Substitutions in a nanobody designed against a DUF424 protein

The target is a DUF424 domain-containing protein from Candidatus Micrarchaeota.

Target sequence: MLLMKIFKKKNEKIVAVCDAELIGKVLREGELVLNLEKYADFYNGEQADEESVERELLTATSINLVGDKATGIAKRMKLVRDSDIKRIQKVPHVQVYRI

Starting nanobody, numbered sequentially rather than by an antibody scheme: QVQLQESGGGLVMTGGSLRLSCAVSGRTSSINNMAWFRQAPGKEREFVSGMRWQPGLEYSADSVKDRFTISRDKTKNTVYLQMNSLKPEDTAVYYCAAGSGRSSSVGIPLSGYDYWGQGTQVTVSS

Backbone model:
């Protein structure tokens, strides 16, 4: 299941997508912390299917994705490359500005 | 066209706490990453802590993890560095930096940061 949250302002559309099971987790690896508890409000949006995520990503100016399902959609759409992905405890995270 | 201004430095005793602020102005919509660096006299500037401009990922050098916390106020264009359990070796000029690339890892080399503040002095006495 995917959660999607959209933030719009003047010239910006941020689409945040998170695999739902990851909300509330704190993932640590070396010097990195992916804190989905502290930042839950940023990711804890509406339940979304893959097709609706694809539609919203097409018009996004930036994307913030956490999880295999969320990042997989953007990778299949060629919006992100492998080099854009950072993994913390095997969980992929990507943030791309001005896609 | 982004400007950064640090504040909150000063003199503090070993074991004390200090909070640094970085006021960000200009075209903040182009910022992707923020970081704090520090430079002690006679040493190279080194990475301290960073975060993506949007929430999620934070990053801290091993020497300061568990003592320093980076954060951002969503309602202000201000980035903070909360420094606890300060030690004399934390004495340095602290710089705020911002990067604007397509995608970047927090903690990349100095060359990944396009904008820099003028620095604020932190002195930790024994």
């Amino acid at each position: 299941m995917l959660l999607m949250k959209i933030f719009k302002k003047k010239n910006e559309k941020i689409v945040a997508v998170c695999d739902a099971e990851l909300i509330g987790k704190v993932l640590r690896e070396g010097e990195l912390v992916l804190n989905l508890e502290k930042y839950a409000d940023f990711y804890n949006g509406e339940q979304a299917d893959e097709e609706s995520v694809e539609r919203e990503l097409l018009t996004a100016t930036s994307i913030n994705l956490v999880g295999d399902k969320a990042t997989g959609i953007a990778k299949r759409m060629k919006l992100v490359r492998d080099s854009d992905i950072k993994r913390i405890q095997k969980v992929p995270h990507v943030q791309v500005y001005r896609i | 066209q982004v400007q950064l201004q640090e504040s909150g430095g000063g003199l503090v005793m070993t074991g004390g706490s200090l909070r640094l602020s970085c006021a960000v102005s200009g075209r903040t919509s182009s910022i992707n990453n923020m970081a704090w660096f520090r430079q002690a006299p006679g040493k190279e500037r080194e990475f301290v802590s960073g975060m993506r401009w949007q929430p999620g990922l934070e990053y801290s050098a091993d020497s300061v993890k568990d003592r320093f916390t980076i954060s951002r106020d969503k309602t202000k264009n201000t980035v903070y560095l909360q420094m606890n359990s300060l030690k004399p070796e934390d004495t340095a000029v602290y710089y705020c930096a911002a990067g604007s690339g397509r995608s970047s890892s927090v903690g990349i080399p100095l060359s990944g940061y396009d904008y820099w503040g003028q620095g604020t002095q932190v002195t930790v006495s024994s």

Every structure here, and every verdict on binding, is computed rather than measured.

The first candidate changes serine 29 to glycine and asparagine 32 to glutamate in the nanobody's CDR1 loop. Predicted binding is greatly reduced. Ser29 only grazes target Glu12 and Tyr97, while Asn32 hydrogen-bonds to target Gln95. With both replaced, no reliable complex emerges, and either could be responsible. The starting design remains the reference, the best so far, on which each candidate is built and against which it is judged.

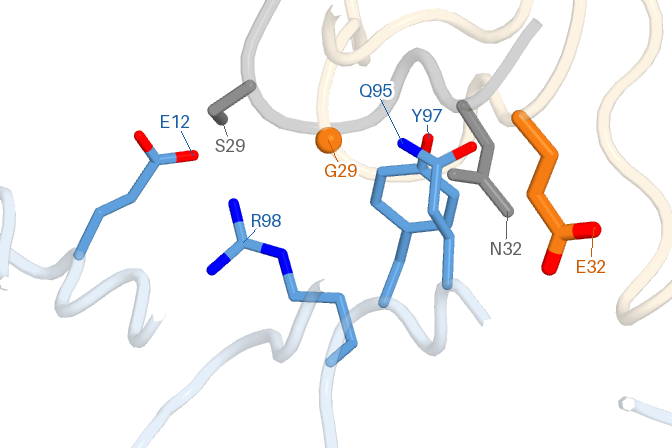
Serine 29 to glycine and asparagine 32 to glutamate, with old side chains gray, new ones orange, and target Glu12, Gln95, Tyr97 and Arg98 blue. These views use one predicted model apiece and draw its polar contacts as dashes; the text follows the consensus of the predictions, so the two can differ.

In CDR3, arginine 102 to isoleucine makes the nanobody far less likely to bind, by the model. Arg102 forms a salt bridge with target Asp84, rests against Val96 and hydrogen-bonds to the backbones of Leu79 and Tyr97. The candidate has no dependable pose, plausibly because isoleucine lacks arginine's charge and reach.

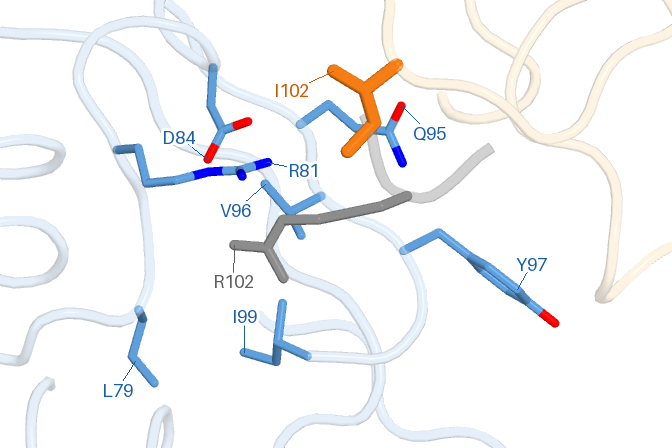
Arginine 102 to isoleucine, near target Leu79, Asp84, Val96 and Tyr97.

Next come glycine 56 to histidine in CDR2 and serine 105 to tyrosine in CDR3. This candidate is predicted to bind much more weakly. Gly56 shares a backbone hydrogen bond with target Asn35, whereas Ser105 has no lasting contact. Crowding at position 56 is a reasonable guess, though the new pose is too uncertain to confirm it.

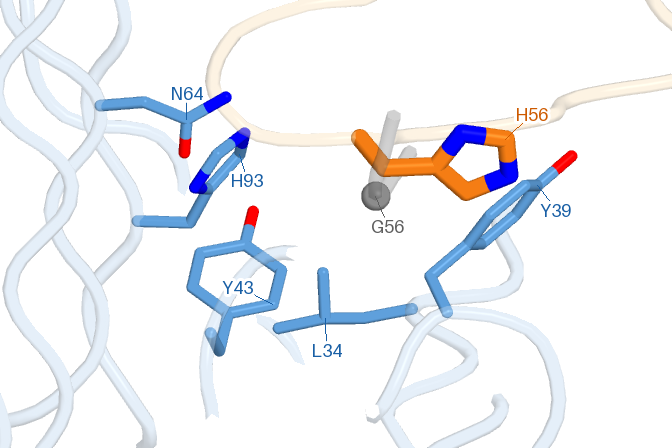
Glycine 56 to histidine, near target Leu34, Tyr39 and Tyr43.

With tyrosine 59 to histidine in CDR2 and leucine 110 to isoleucine in CDR3, predicted binding is improved. His59 keeps tyrosine's contact with target Leu32 and adds Glu31, while neither residue at 110 steadily touches the target. Elsewhere, binder Asn32 and Leu57 gain packing, but Asn32, Gly56 and Arg102 lose hydrogen bonds. These mixed changes do not clearly explain the gain. Both substitutions enter the reference.

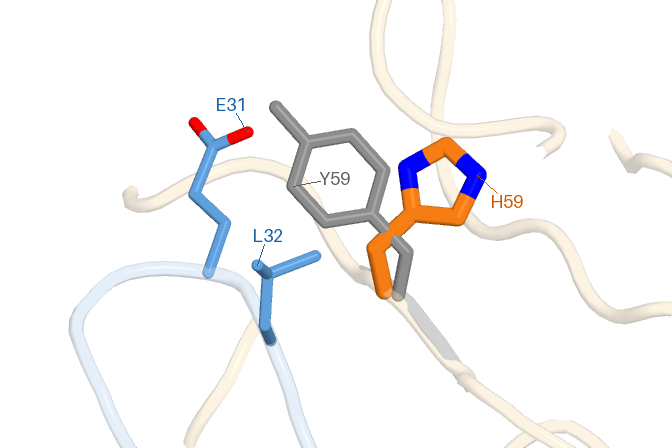
Tyrosine 59 to histidine, beside target Glu31 and Leu32.

Changing proline 55 to histidine in CDR2 and serine 103 to tyrosine in CDR3 sharply reduces predicted binding. Pro55 nestles against target Tyr39 and Phe42, its backbone hydrogen-bonded to Tyr43 and Asn64, while Ser103 merely brushes target Gln95. The candidate cannot be placed with confidence. Losing proline's compact ring may be the cause, but the two effects are not separated.

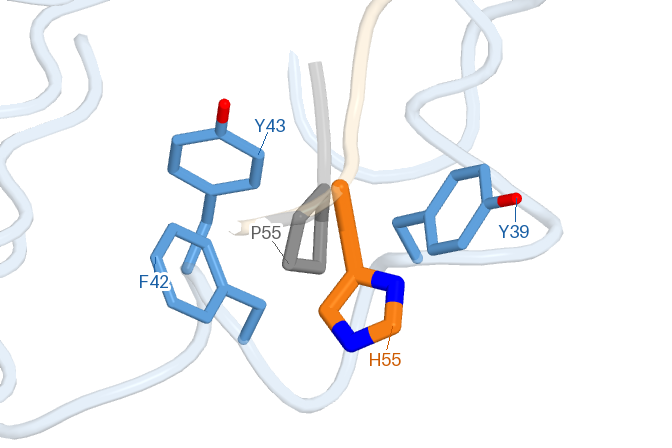
Proline 55 to histidine, beside target Tyr39, Phe42 and Tyr43.

A lone CDR2 substitution, glutamate 58 to phenylalanine, is predicted to weaken binding greatly. Glu58 makes a salt bridge with target Lys38, hydrogen-bonds to and lies against Tyr39, and pairs with the backbone of Val33. Phenylalanine's side chain offers neither charge nor hydrogen bonding, which may be why no convincing complex forms.

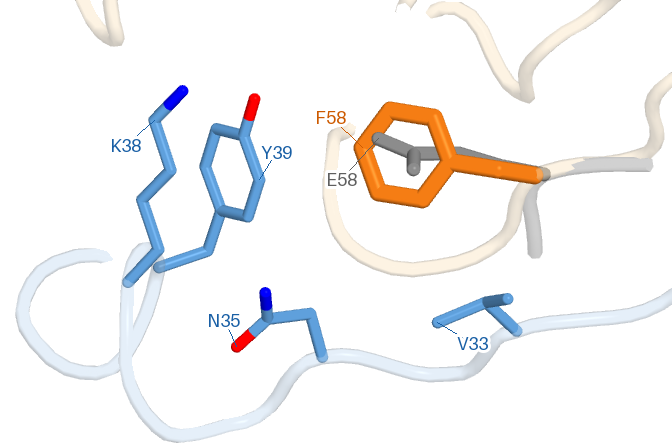
Glutamate 58 to phenylalanine, near target Val33, Lys38 and Tyr39.

Arginine 52 to lysine, also in CDR2, leaves predicted binding essentially unchanged. Both side chains are long and positive, and both lean on target Gln95. Elsewhere, binder Arg102 comes near the similarly charged target Arg81. The reference keeps Arg52.

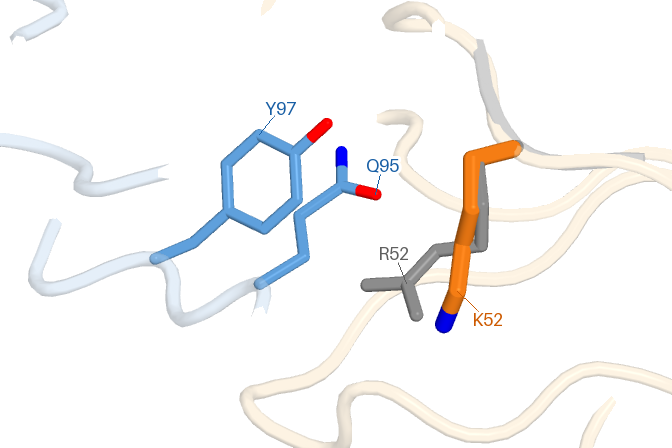
Arginine 52 to lysine, beside target Gln95 and Tyr97.

The next candidate combines glutamate 58 to tryptophan with valine 106 to proline in CDR3. By the model, it is much less likely to bind. Tryptophan cannot reproduce the salt bridge to target Lys38, and proline may distort the loop where Val106 meets target Leu32. Both explanations are inferences, since the new pose is unreliable.

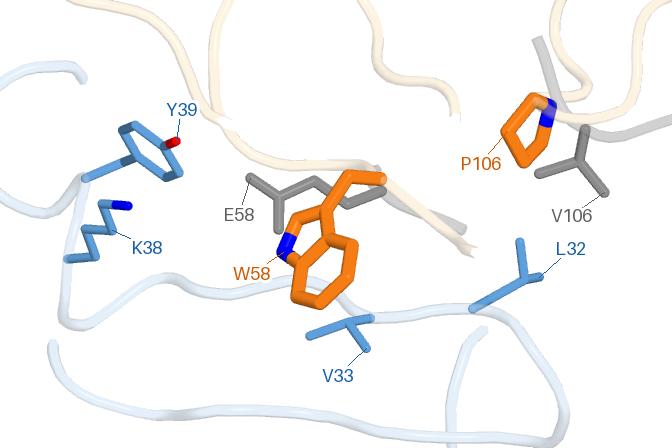
Glutamate 58 to tryptophan and valine 106 to proline, near target Leu32, Lys38 and Tyr39.

Leucine 57 to lysine and glutamate 58 to arginine alter neighbouring CDR2 positions, and predicted binding falls steeply. Leu57 sits among target Leu34, Lys86, Ile88 and His93, a largely nonpolar setting that probably disfavors a charge. Arginine at 58 would put a positive group by target Lys38, turning attraction into repulsion. The model settles on no clear arrangement.

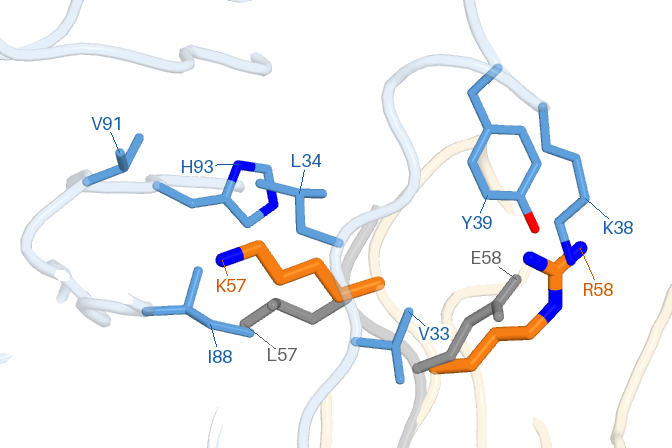
Leucine 57 to lysine and glutamate 58 to arginine, near target Leu34, Lys38 and Ile88.

Pairing arginine 52 to lysine with glutamine 54 to methionine in CDR2 gives a candidate predicted to bind more tightly. Gln54 touches target Ile14 and Tyr97 and hydrogen-bonds to Ser62, Asn64 and Gln95. Met54 lies against all of these, with its backbone bonding to Gln95 and Tyr97. Binder Asn32, Trp53 and Pro55 also gain hydrogen bonds.

Because Lys52 alone makes little difference, methionine probably drives the gain. Its flexible, nonpolar chain may fit the face of these target strands better than a polar amide does. Both substitutions are carried forward.

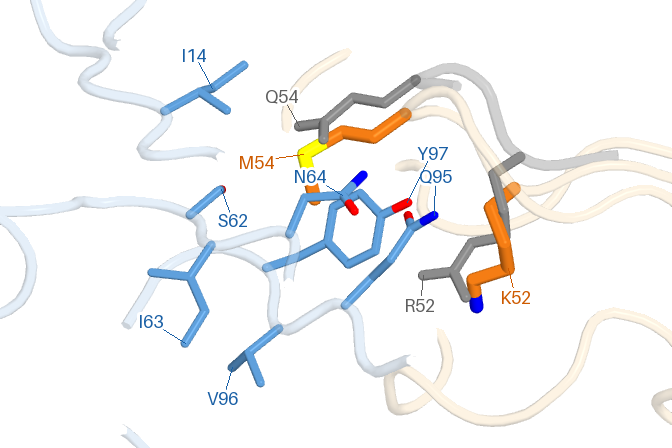
Arginine 52 to lysine and glutamine 54 to methionine, near target Ile14, Ser62, Asn64, Gln95 and Tyr97.

Histidine 59 to tyrosine restores the starting residue, and predicted binding is improved. By now His59 hydrogen-bonds to target Glu31 and touches both Glu31 and Leu32, whereas Tyr59 keeps only Leu32. Binder Asp62 also loses contacts with target Glu31, and binder Asn32 its bond to target Arg98. These losses do not explain the gain, but the result cautions against crediting histidine for the earlier improvement. Tyr59 joins the reference.

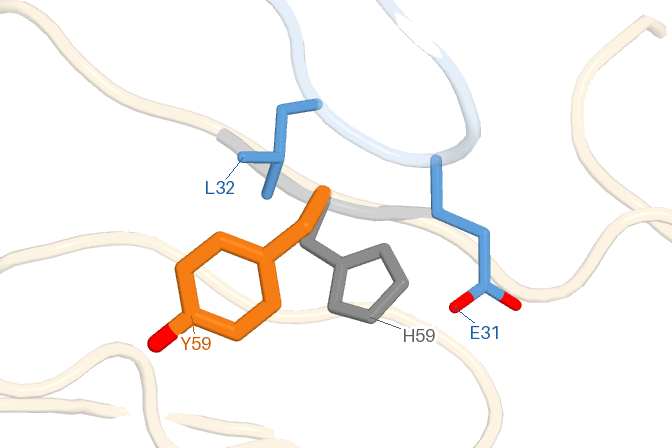
Histidine 59 to tyrosine, beside target Glu31 and Leu32.

Two CDR3 substitutions, serine 104 to asparagine and glycine 112 to aspartate, make binding more likely, by the model. Ser104 hydrogen-bonds to the backbones of target Asp84 and Gln95, while Asn104 instead rests against Asp84. Position 112 has no stable contact before or after, and binder Ile108 newly meets target Glu31. The loop may sit better overall, though neither substitution can take sole credit. This becomes the reference.

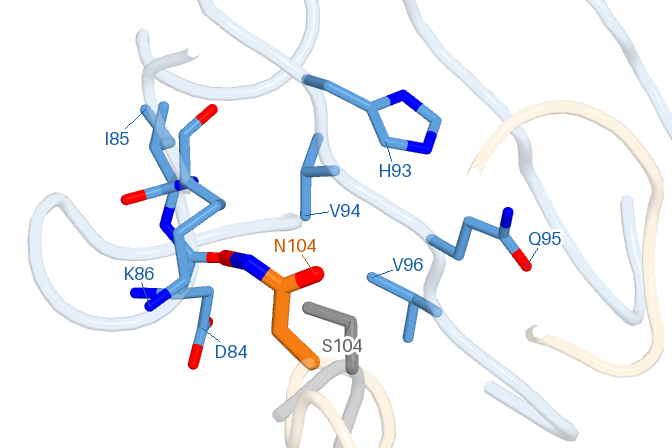
Serine 104 to asparagine, near target Asp84, His93 and Gln95.

When methionine 54 to glutamine accompanies asparagine 104 to serine, predicted binding is greatly reduced. Gln54 recovers hydrogen bonds to target Ser62 and Asn64, but packs less broadly and lacks the backbone bond to Gln95. Ser104 only skims target Asp84 and Gln95. This fits a preference for packing at 54, although position 104 may share the blame.

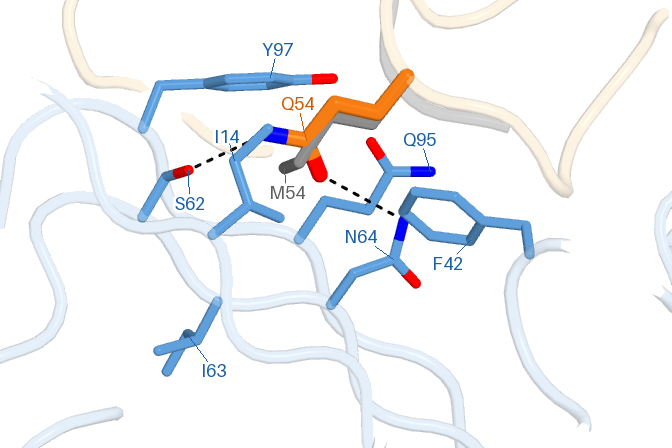
Methionine 54 to glutamine, near target Ile14, Ser62, Asn64 and Gln95.

Glycine 56 to methionine, on its own, is predicted to make binding much weaker. In the current reference, Gly56 again has its backbone bond to target Asn35, while the candidate finds no trustworthy pose. As with histidine earlier, this suggests the position lacks room for a large side chain or needs glycine's backbone freedom.

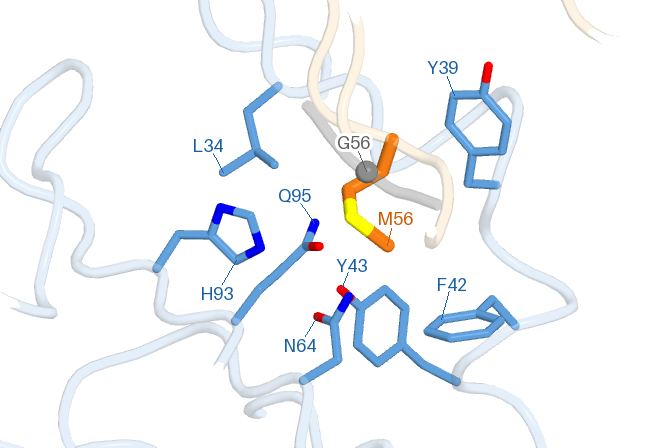
Glycine 56 to methionine, near target Leu34, Tyr39 and Tyr43.

Another candidate carries proline 55 to leucine and asparagine 104 to serine. The model rates it far less likely to bind. It gives up the proline ring against target Tyr39 and Phe42, along with the asparagine against target Asp84, and its own contacts are uncertain. Leucine is also nonpolar, so proline's shape and rigidity may be what matters.

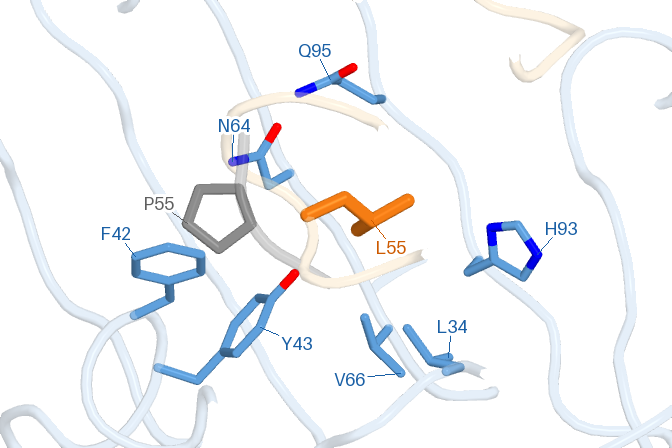
Proline 55 to leucine, near target Phe42, Tyr43 and Asn64.

Proline 55 to leucine returns, now with asparagine 104 to aspartate, and predicted binding is again far below the reference. No reliable pose results. Aspartate could repel target Asp84, but the shared loss of Pro55 is the simpler explanation, even though proline is never replaced alone.

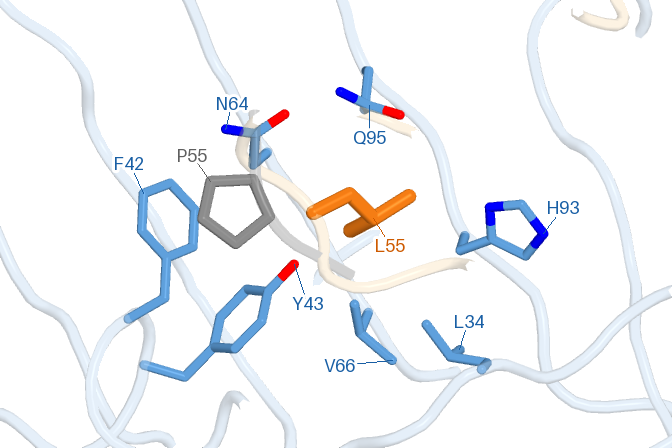
Proline 55 to leucine, with target Leu34, Phe42, Tyr43 and Gln95.

In CDR3, arginine 102 to tyrosine and serine 103 to arginine reduce predicted binding. In this reference Arg102 has no persistent contact, and Ser103 only grazes target Tyr97. Tyr102 gains packing and a backbone hydrogen bond with Tyr97, while Arg103 forms a salt bridge with target Asp84. However, Arg103 also approaches the positive target Arg81, and binder Val106 leaves target Leu32. Those costs may outweigh the additions.

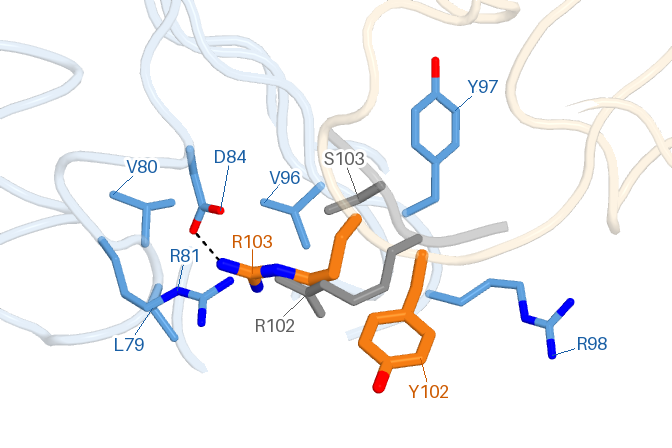
Arginine 102 to tyrosine and serine 103 to arginine, near target Arg81, Asp84 and Tyr97.

With leucine 57 to tyrosine and tyrosine 59 to lysine, the nanobody is predicted to bind far more weakly. Tyr57 keeps leucine's partners and adds target Leu32 and Lys86, while Lys59 trades Leu32 for a salt bridge with target Glu31. Meanwhile, binder Ser60 loses its backbone bond to Glu31, and binder Val106 and Ile108 lose their packing. The local gains seem to come at the expense of the surrounding fit.

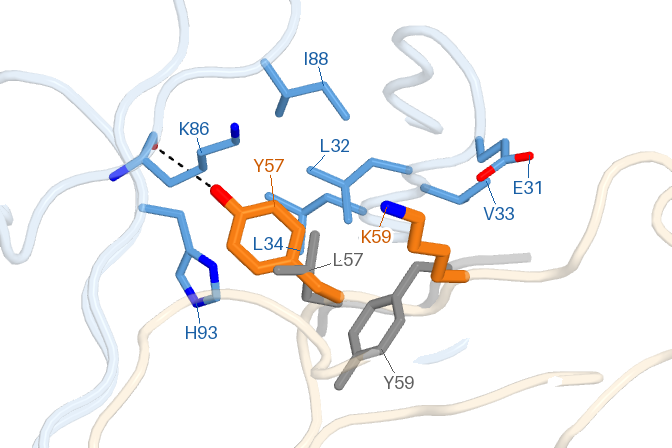
Leucine 57 to tyrosine and tyrosine 59 to lysine, near target Glu31, Leu32, Leu34 and Lys86.

The best design overall is the reference that introduces Asn104 and Asp112, and it is predicted to bind far more tightly than the start. It carries arginine 52 to lysine, glutamine 54 to methionine, serine 104 to asparagine, leucine 110 to isoleucine and glycine 112 to aspartate.

Final sequence: QVQLQESGGGLVMTGGSLRLSCAVSGRTSSINNMAWFRQAPGKEREFVSGMKWMPGLEYSADSVKDRFTISRDKTKNTVYLQMNSLKPEDTAVYYCAAGSGRSNSVGIPISDYDYWGQGTQVTVSS

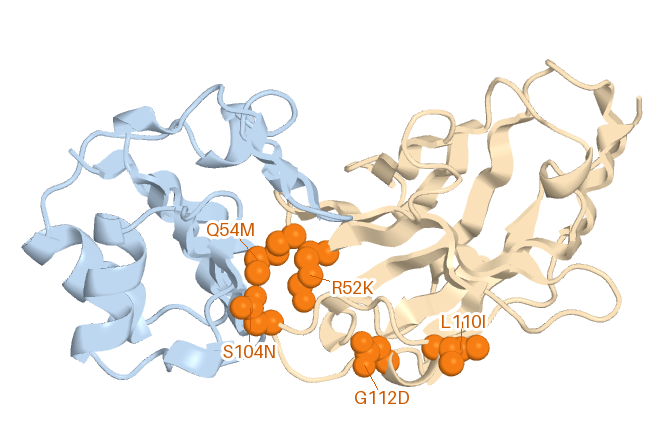
The final complex, with the target pale blue, the nanobody pale orange and side chains that differ from the start as orange spheres.

Against this target, the predictions favor an interface carried by CDR2, with binder Gly56, Glu58 and the adjoining Ser60 pairing backbone to backbone with target Asn35, Val33 and Glu31. They favor flexible, nonpolar methionine at 54 across target Ile14, Gln95 and Tyr97, proline at 55 against target Tyr39 and Phe42, and glycine at 56. Leucine suits 57, by target Leu34 and Ile88, a negative charge suits 58, facing target Lys38, and tyrosine suits 59 in the final setting. Position 52 accepts arginine or lysine.

In CDR3, the predictions favor keeping Asn104, Val106 and Ile108 against target Asp84, Leu32 and Glu31, respectively, while the contributions of binder Ile110 and Asp112 remain unresolved. They argue against bulk at 56, aromatic or positive residues at 58, isoleucine at 102 and, less directly, replacing Pro55 or Leu57. They also disfavor new salt bridges that come at the cost of existing packing and backbone pairing.